The site on the target, plasmid maintenance system killer, posed a mixed chemical problem. Charged helical surfaces lay beside aromatic side chains and an exposed stretch of N-terminal backbone, so a binder had to cover nonpolar patches while compensating polar groups for the water they lost.

Target sequence: MIRSFAEPETEHVWRGERSRKLPGDIQSTARRKLRQLNRTTKLQDLRVPAGNRLEQLKGFTPLRYSLRINDQWRITFHWSNGGADDVRIEDYHRG

Starting nanobody (VHH): QVQLVESGGGVVQPGRSLRLSCAASGFTGYVIEMGWYRQAPGKQRELVASINSSDGGTNYADSVKGRFTISRDNSKNTMYLQMNSLKPEDTAVYYCATQEFVGYRATLYWGQGTQVTVSS

The predicted pose of the binder on its target:
Amino acid sequence: MIRSFAEPETEHVWRGERSRKLPGDIQSTARRKLRQLNRTTKLQDLRVPAGNRLEQLKGFTPLRYSLRINDQWRITFHWSNGGADDVRIEDYHRG
Amino acid sequence: QVQLVESGGGVVQPGRSLRLSCAASGFTGYVIEMGWYRQAPGKQRELVASINSSDGGTNYADSVKGRFTISRDNSKNTMYLQMNSLKPEDTAVYYCATQEFVGYRATLYWGQGTQVTVSS
């Protein structure tokens, strides 16, 4: 279950509102995955569907994970005690 | 103060129906999803059904699909669970639950529970 968002635009998408700062073409997909995240009680269930590409991000305490939206965008969140904190839709850049 | 009050539980024979209600009040923030959960003795609490308050989208546990229907009356701030074709394995305490967002943080609320017993 989602316990917090890291910033306003992610919360706007969660509520079903249009974000003016995020690309319009990702918001429906992001909302669906946020709903899945909210229903999830076991992290490993997010491995399905495979397109989620669930990954642990290195170097975070508490542990932080990502779900893929597309090649450029992802949802990231800390996971502990069956819930998600600091949930963020973010632009993924490979450096 | 936020309150969730369940009602409609009882003792029924297999194959019968019950309708649970969850009356919600006292929110100052916003609510996106509400749900029904259940817990049988000695088991973990599990999601039964959820409903999205903005678009009416629903989700069901596989064990109840086709038999249970979740719905919401927005005018009364009340959520319902219609339980048809009840089986002994549906016996549990049923809880309504939601999370209220104030800003970026959520508080989780649970009702007190209503007992459903399916036995002959």

Residues were numbered sequentially along each chain, without an antibody numbering scheme. All structures and binding effects were computed and would need experiments to confirm them. Each mutant was built on and compared with the template, the best design up to that point.

## Mutant 1: N59R and R105T

Binder N59 in CDR2 rested against target R39, while binder R105 in CDR3 grazed target R3 and S4. The calculation strongly disfavored N59R with R105T, and no reliable pose emerged. Repulsion between the new arginine and target R39 was plausible, but neither mutation was tested alone.

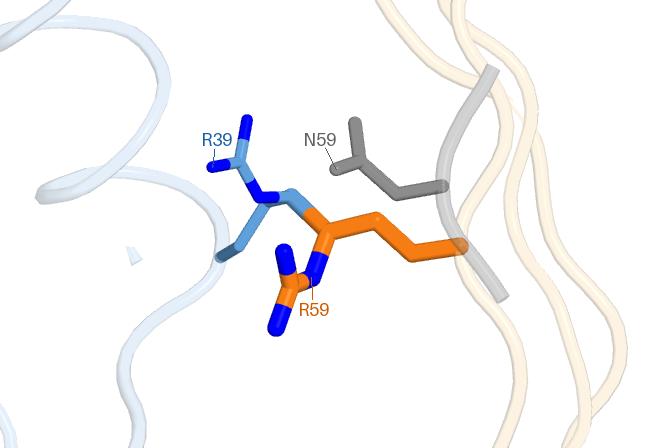
N59R beside target R39, with the old side chain gray, the new one orange and the target blue. In every panel, a dashed line is a polar contact in that particular model; the text counts only contacts that most of the models share.

## Mutant 2: N52D

N52D put a charge on a CDR2 residue that only brushed target R35. The prediction came out about level, and the template was kept. The aspartate formed a salt bridge with target R35 and binder E33 gained one with target R39, but binder I32 lost its packing on target R15, perhaps offsetting the gains.

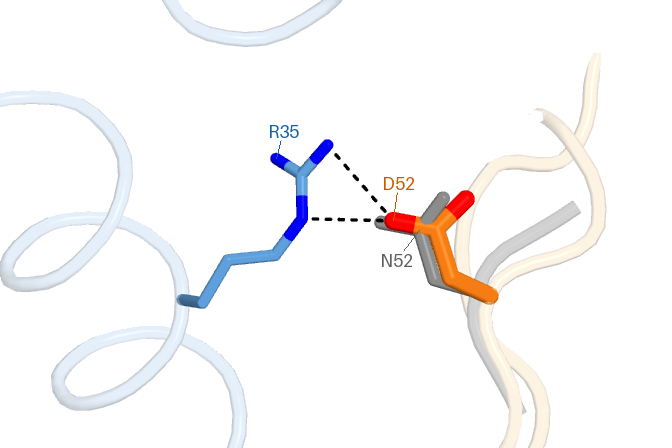
N52D with target R35.

## Mutant 3: S53V and G57D

S53V and G57D changed two CDR2 residues without steady target contacts. The pair came out ahead and became the template. Binder D57 formed salt bridges with target R35 and R39, and binder D55 also paired with R35, although CDR3 lost some packing. Charge complementarity seemed the likely benefit, though an indirect effect of the valine, which found no steady partner, remained possible.

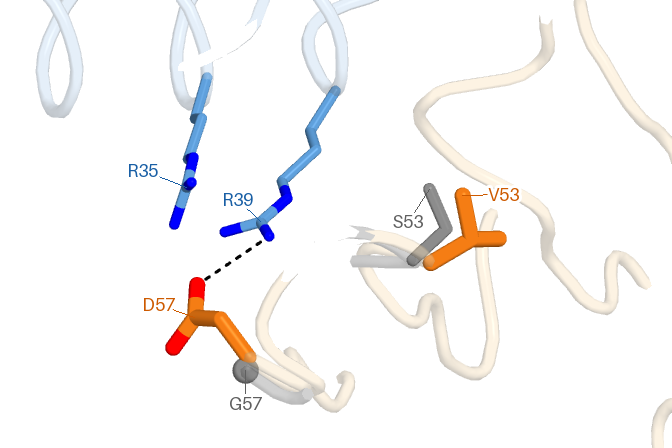
G57D and S53V with target R35 and R39.

## Mutant 4: I32L and E33L

In CDR1, binder I32 lay against target W14 and R15, and binder E33 engaged target W14, N38 and R39. Together, I32L and E33L fell far behind in the prediction. The complex could not be modelled confidently, possibly because leucine could supply neither the glutamate's hydrogen bond nor its salt bridge.

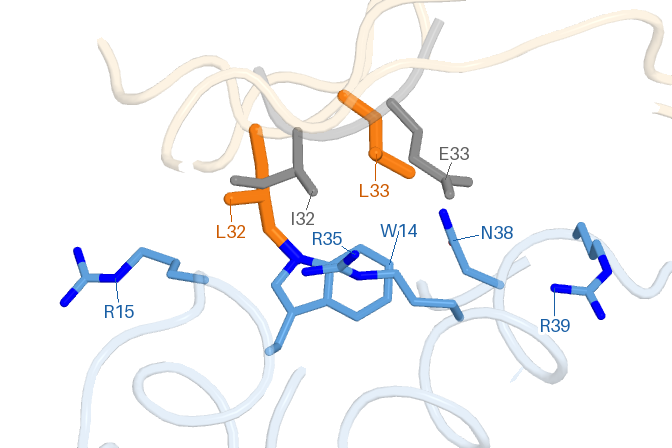
E33L and I32L with target W14, R15, R35, N38 and R39.

## Mutant 5: D57W

D57W replaced the aspartate bridging target R35 and R39. It was disfavored by the calculation. Tryptophan leaned on target R35, but both salt bridges vanished, as did the contact of binder L47 with target R39. Charge apparently served this position better than bulk.

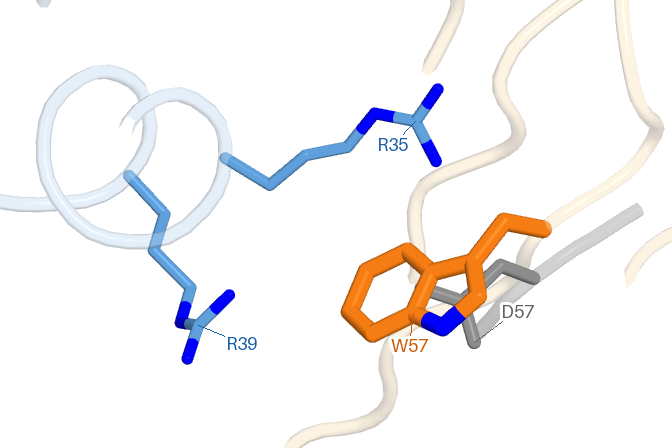
D57W with target R35 and R39.

## Mutant 6: N52F and Q99E

Binder N52 skimmed target R35, while binder Q99 in CDR3 touched target M1 and hydrogen-bonded to target N38 and the I2 backbone. N52F with Q99E came out far behind. Without a trustworthy pose, the effects of added bulk and added charge could not be separated.

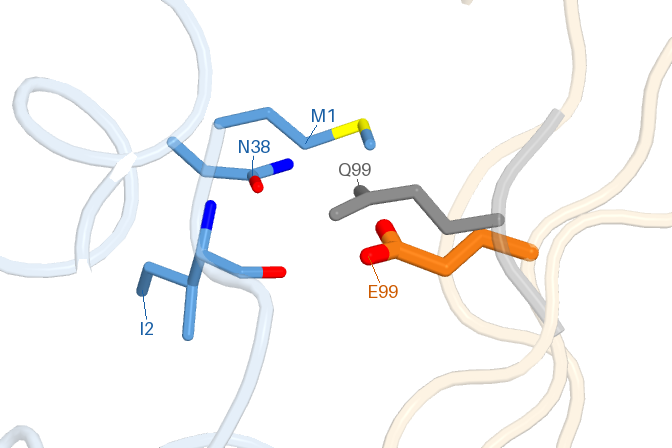
Q99E with target M1, I2 and N38.

## Mutant 7: A106G

A106G removed the methyl group from a CDR3 residue that packed against target R3 and hydrogen-bonded to it, backbone to backbone. The calculation disfavored this mutation. The hydrogen bond survived but the packing did not, and glycine may also have loosened the loop.

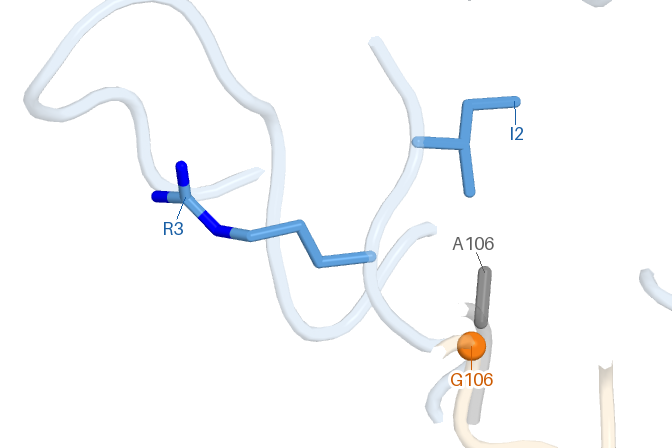
A106G with target I2 and R3.

## Mutant 8: E33S

E33S shortened the glutamate that touched target W14, hydrogen-bonded to N38 and formed a salt bridge with R39. The prediction placed it far behind, with no dependable pose. Serine presumably lacked both the reach and the charge to hold these partners.

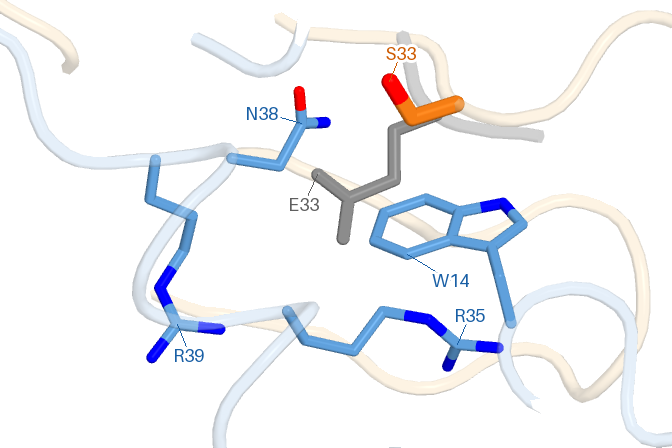
E33S with target W14, R35, N38 and R39.

## Mutant 9: Y104K

Binder Y104 in CDR3 shared a backbone hydrogen bond with target F5 and lay against target P8 and E11. Y104K left the prediction essentially unchanged and was not adopted. Lysine kept only the backbone bond, and its charge near target E7 and E11 may have made up for the lost packing.

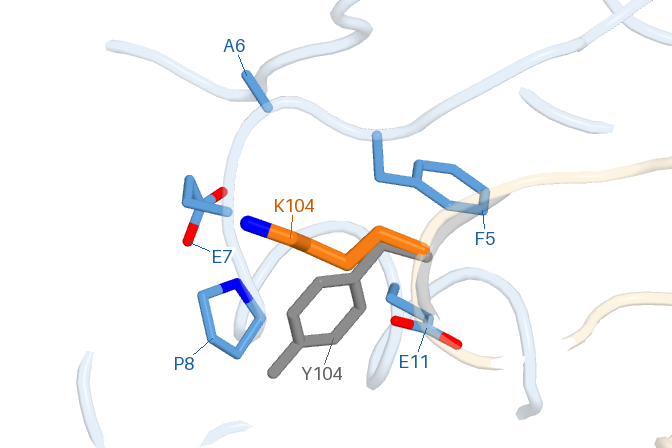
Y104K with target F5, A6, E7, P8 and E11.

## Mutant 10: Y104R

Y104R replaced the same tyrosine, with its contacts to target F5, P8 and E11. The calculation favored it, making it the template. Arginine retained the backbone bond and stretched across target F5, E7, P8 and E11, probably combining a positive charge with a flat packing surface that lysine lacked.

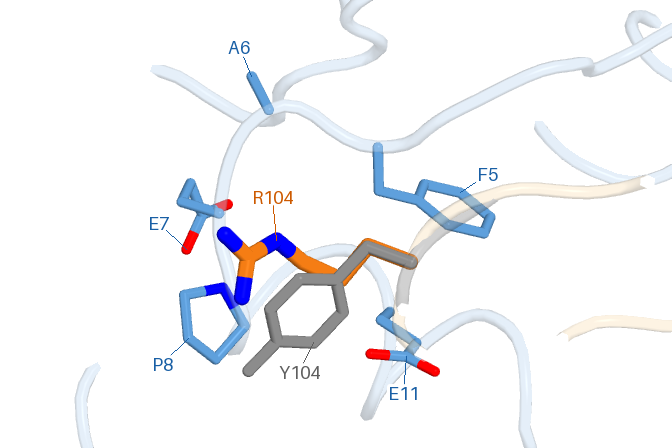
Y104R with target F5, A6, E7, P8 and E11.

## Mutant 11: Q99E

Q99E, on its own, turned the amide contacting target M1, I2 and N38 into a carboxylate. It was heavily disfavored, and no convincing pose was found. Glutamate could not donate a hydrogen bond to a backbone carbonyl, so it likely left a poorly satisfied charge in the interface.

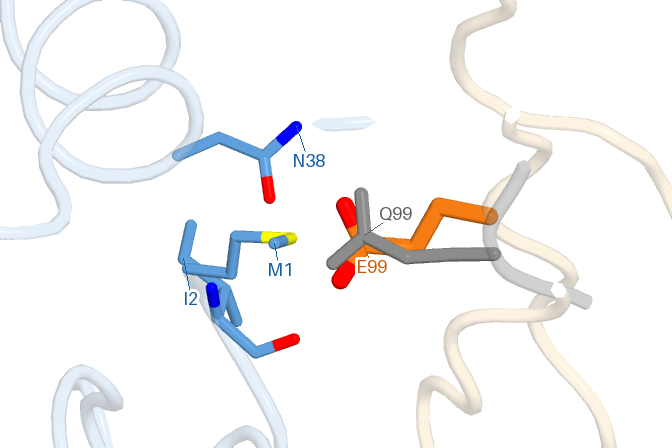
Q99E laid onto the earlier design's pose, with target M1, I2 and N38.

## Mutant 12: F101M

F101M exchanged the CDR3 ring that sat against target F5 and W14 for a flexible chain. It came out behind. Methionine reached target F5 and E11 but lost W14, and binder I32 and R104 shed some packing. A new hydrogen bond from binder S54 to the target R15 backbone apparently could not replace the aromatic fit.

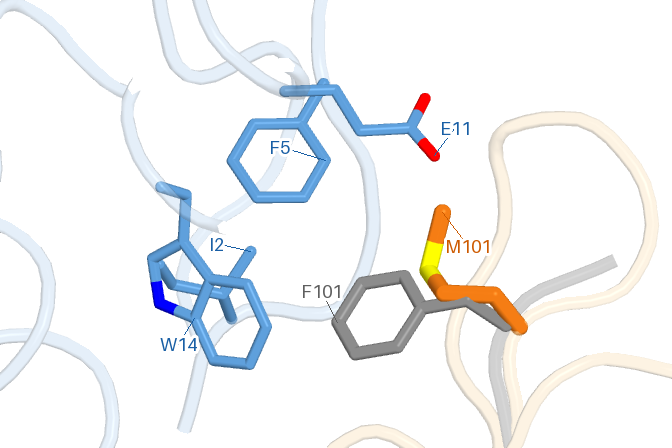
F101M with target I2, F5, E11 and W14.

## Mutant 13: S54I

S54I altered a CDR2 serine with no lasting target contact in the template. The mutant came out ahead and was carried forward. Isoleucine merely grazed target R15, so the contacts did not explain the gain.

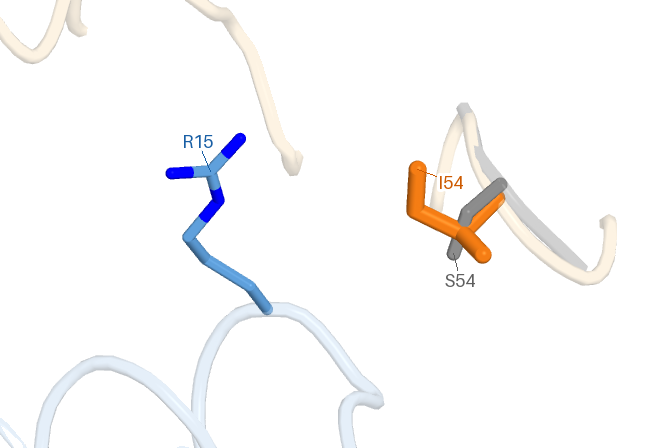
S54I with target R15.

## Mutant 14: Q99E

Q99E was applied to the updated template, where the glutamine hydrogen-bonded to target N38 and the I2 backbone. The calculation put it far behind. Again no reliable pose emerged, supporting the inferred need for a neutral hydrogen-bond donor.

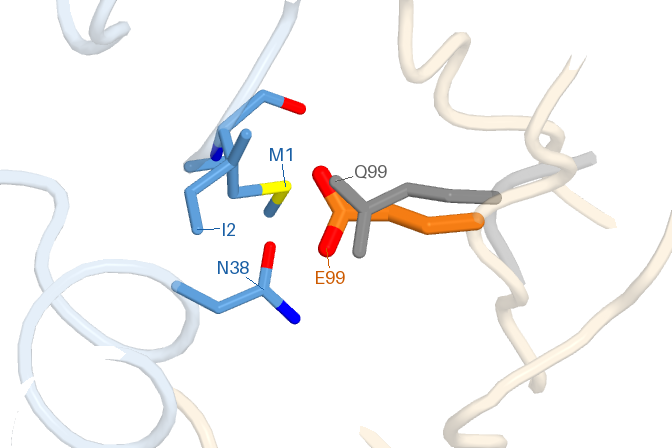
Q99E overlaid on the earlier design's pose, with target M1, I2 and N38.

## Mutant 15: N59G and G103L

Binder N59 rested on target R39, and binder G103 in CDR3 lightly touched target E11. N59G with G103L was favored and became the template. Both new residues only brushed those partners, but binder S50 and D57 gained packing on target R39 and R35 respectively, and binder R104 gained a backbone hydrogen bond to target E11. The loops may have settled more closely, though neither mutation could be credited alone.

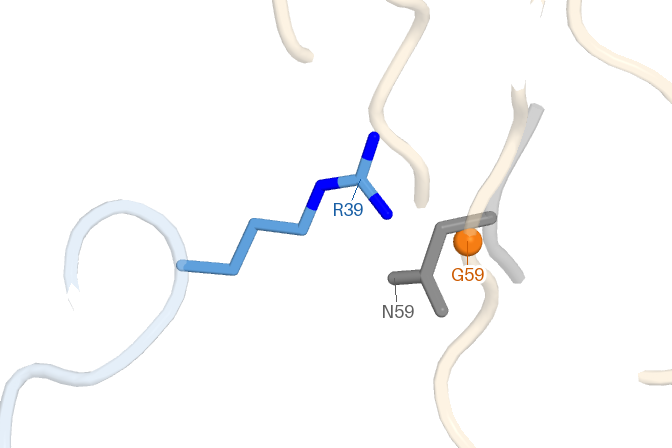
N59G with target R39.

## Mutant 16: I32L and R104G

Binder I32 contacted target W14 and R15, while binder R104 spanned target F5, E7, P8 and E11. I32L with R104G came out behind in the prediction. Leucine kept both partners, whereas glycine retained only the backbone bond to target F5, making the loss of arginine the likelier cause.

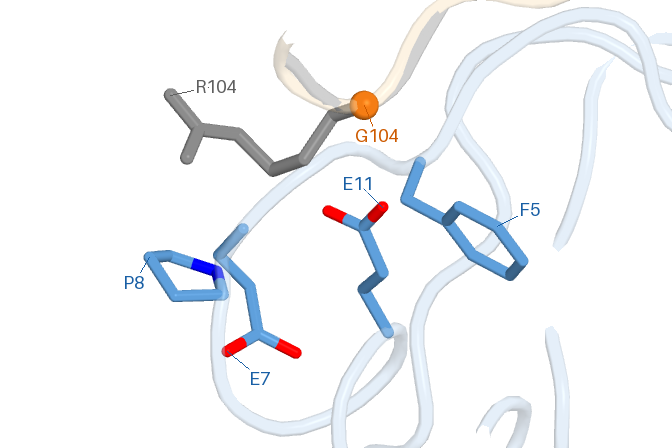
R104G with target F5, E7, P8 and E11.

## Mutant 17: R104Y and A106G

R104Y and A106G changed the arginine lying across target F5, E7, P8 and E11 and the alanine against target R3. The pair was strongly disfavored. Both backbone-to-backbone bonds persisted, but packing on target R3, F5 and E7 disappeared, along with the hydrogen bond to E11. Each residue had been the poorer choice in an earlier comparison, and their costs seemed to accumulate.

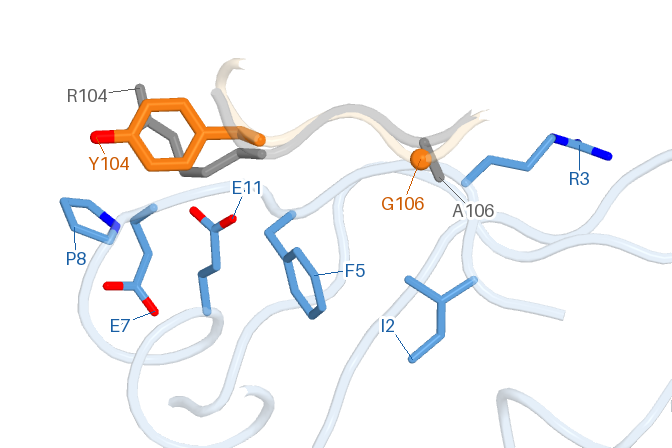
R104Y and A106G with target I2, R3, F5, E7, P8 and E11.

## The final template and the target's preferences

Mutant 15 was the best overall and stood far ahead of the start in the prediction. It carried S53V, S54I, G57D, N59G, G103L and Y104R.

Final sequence: QVQLVESGGGVVQPGRSLRLSCAASGFTGYVIEMGWYRQAPGKQRELVASINVIDGDTGYADSVKGRFTISRDNSKNTMYLQMNSLKPEDTAVYYCATQEFVLRRATLYWGQGTQVTVSS

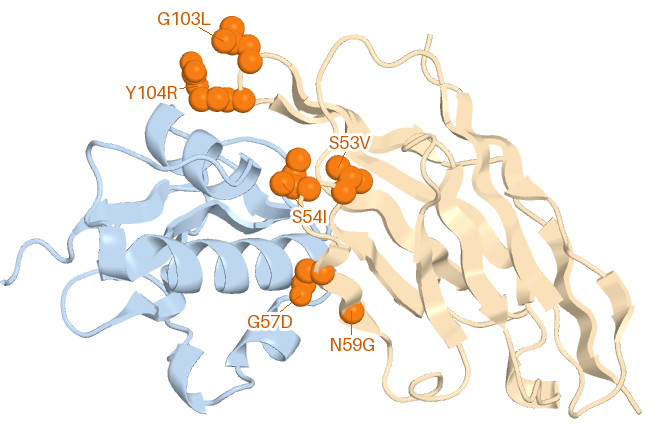
The final complex, with the target pale blue, the binder pale orange and side chains differing from the start as orange spheres.

The predictions favored a polar core of binder E33 and Q99, a long acid for target N38 and R39 and a neutral amide for target N38 and the I2 backbone. Binder aspartates at 55 and 57 complemented the basic patch of target R35 and R39, although an acid at binder position 52 brought no clear benefit.

Around this core, the calculation preferred an aromatic ring at binder 101 against target F5 and W14, arginine at binder 104 across target E7, P8 and E11, and alanine at binder 106 against target R3. Binder Y30 and I32 covered target R15, while binder Y37, L108 and W110 surrounded target M1.

The changes to avoid in the binder, by these predictions, were removing the acid at 33 or 57, placing one at 99, giving up the ring at 101, and trimming 106, and probably 104, to glycine, which preserved the backbone pairing but sacrificed the packing around it.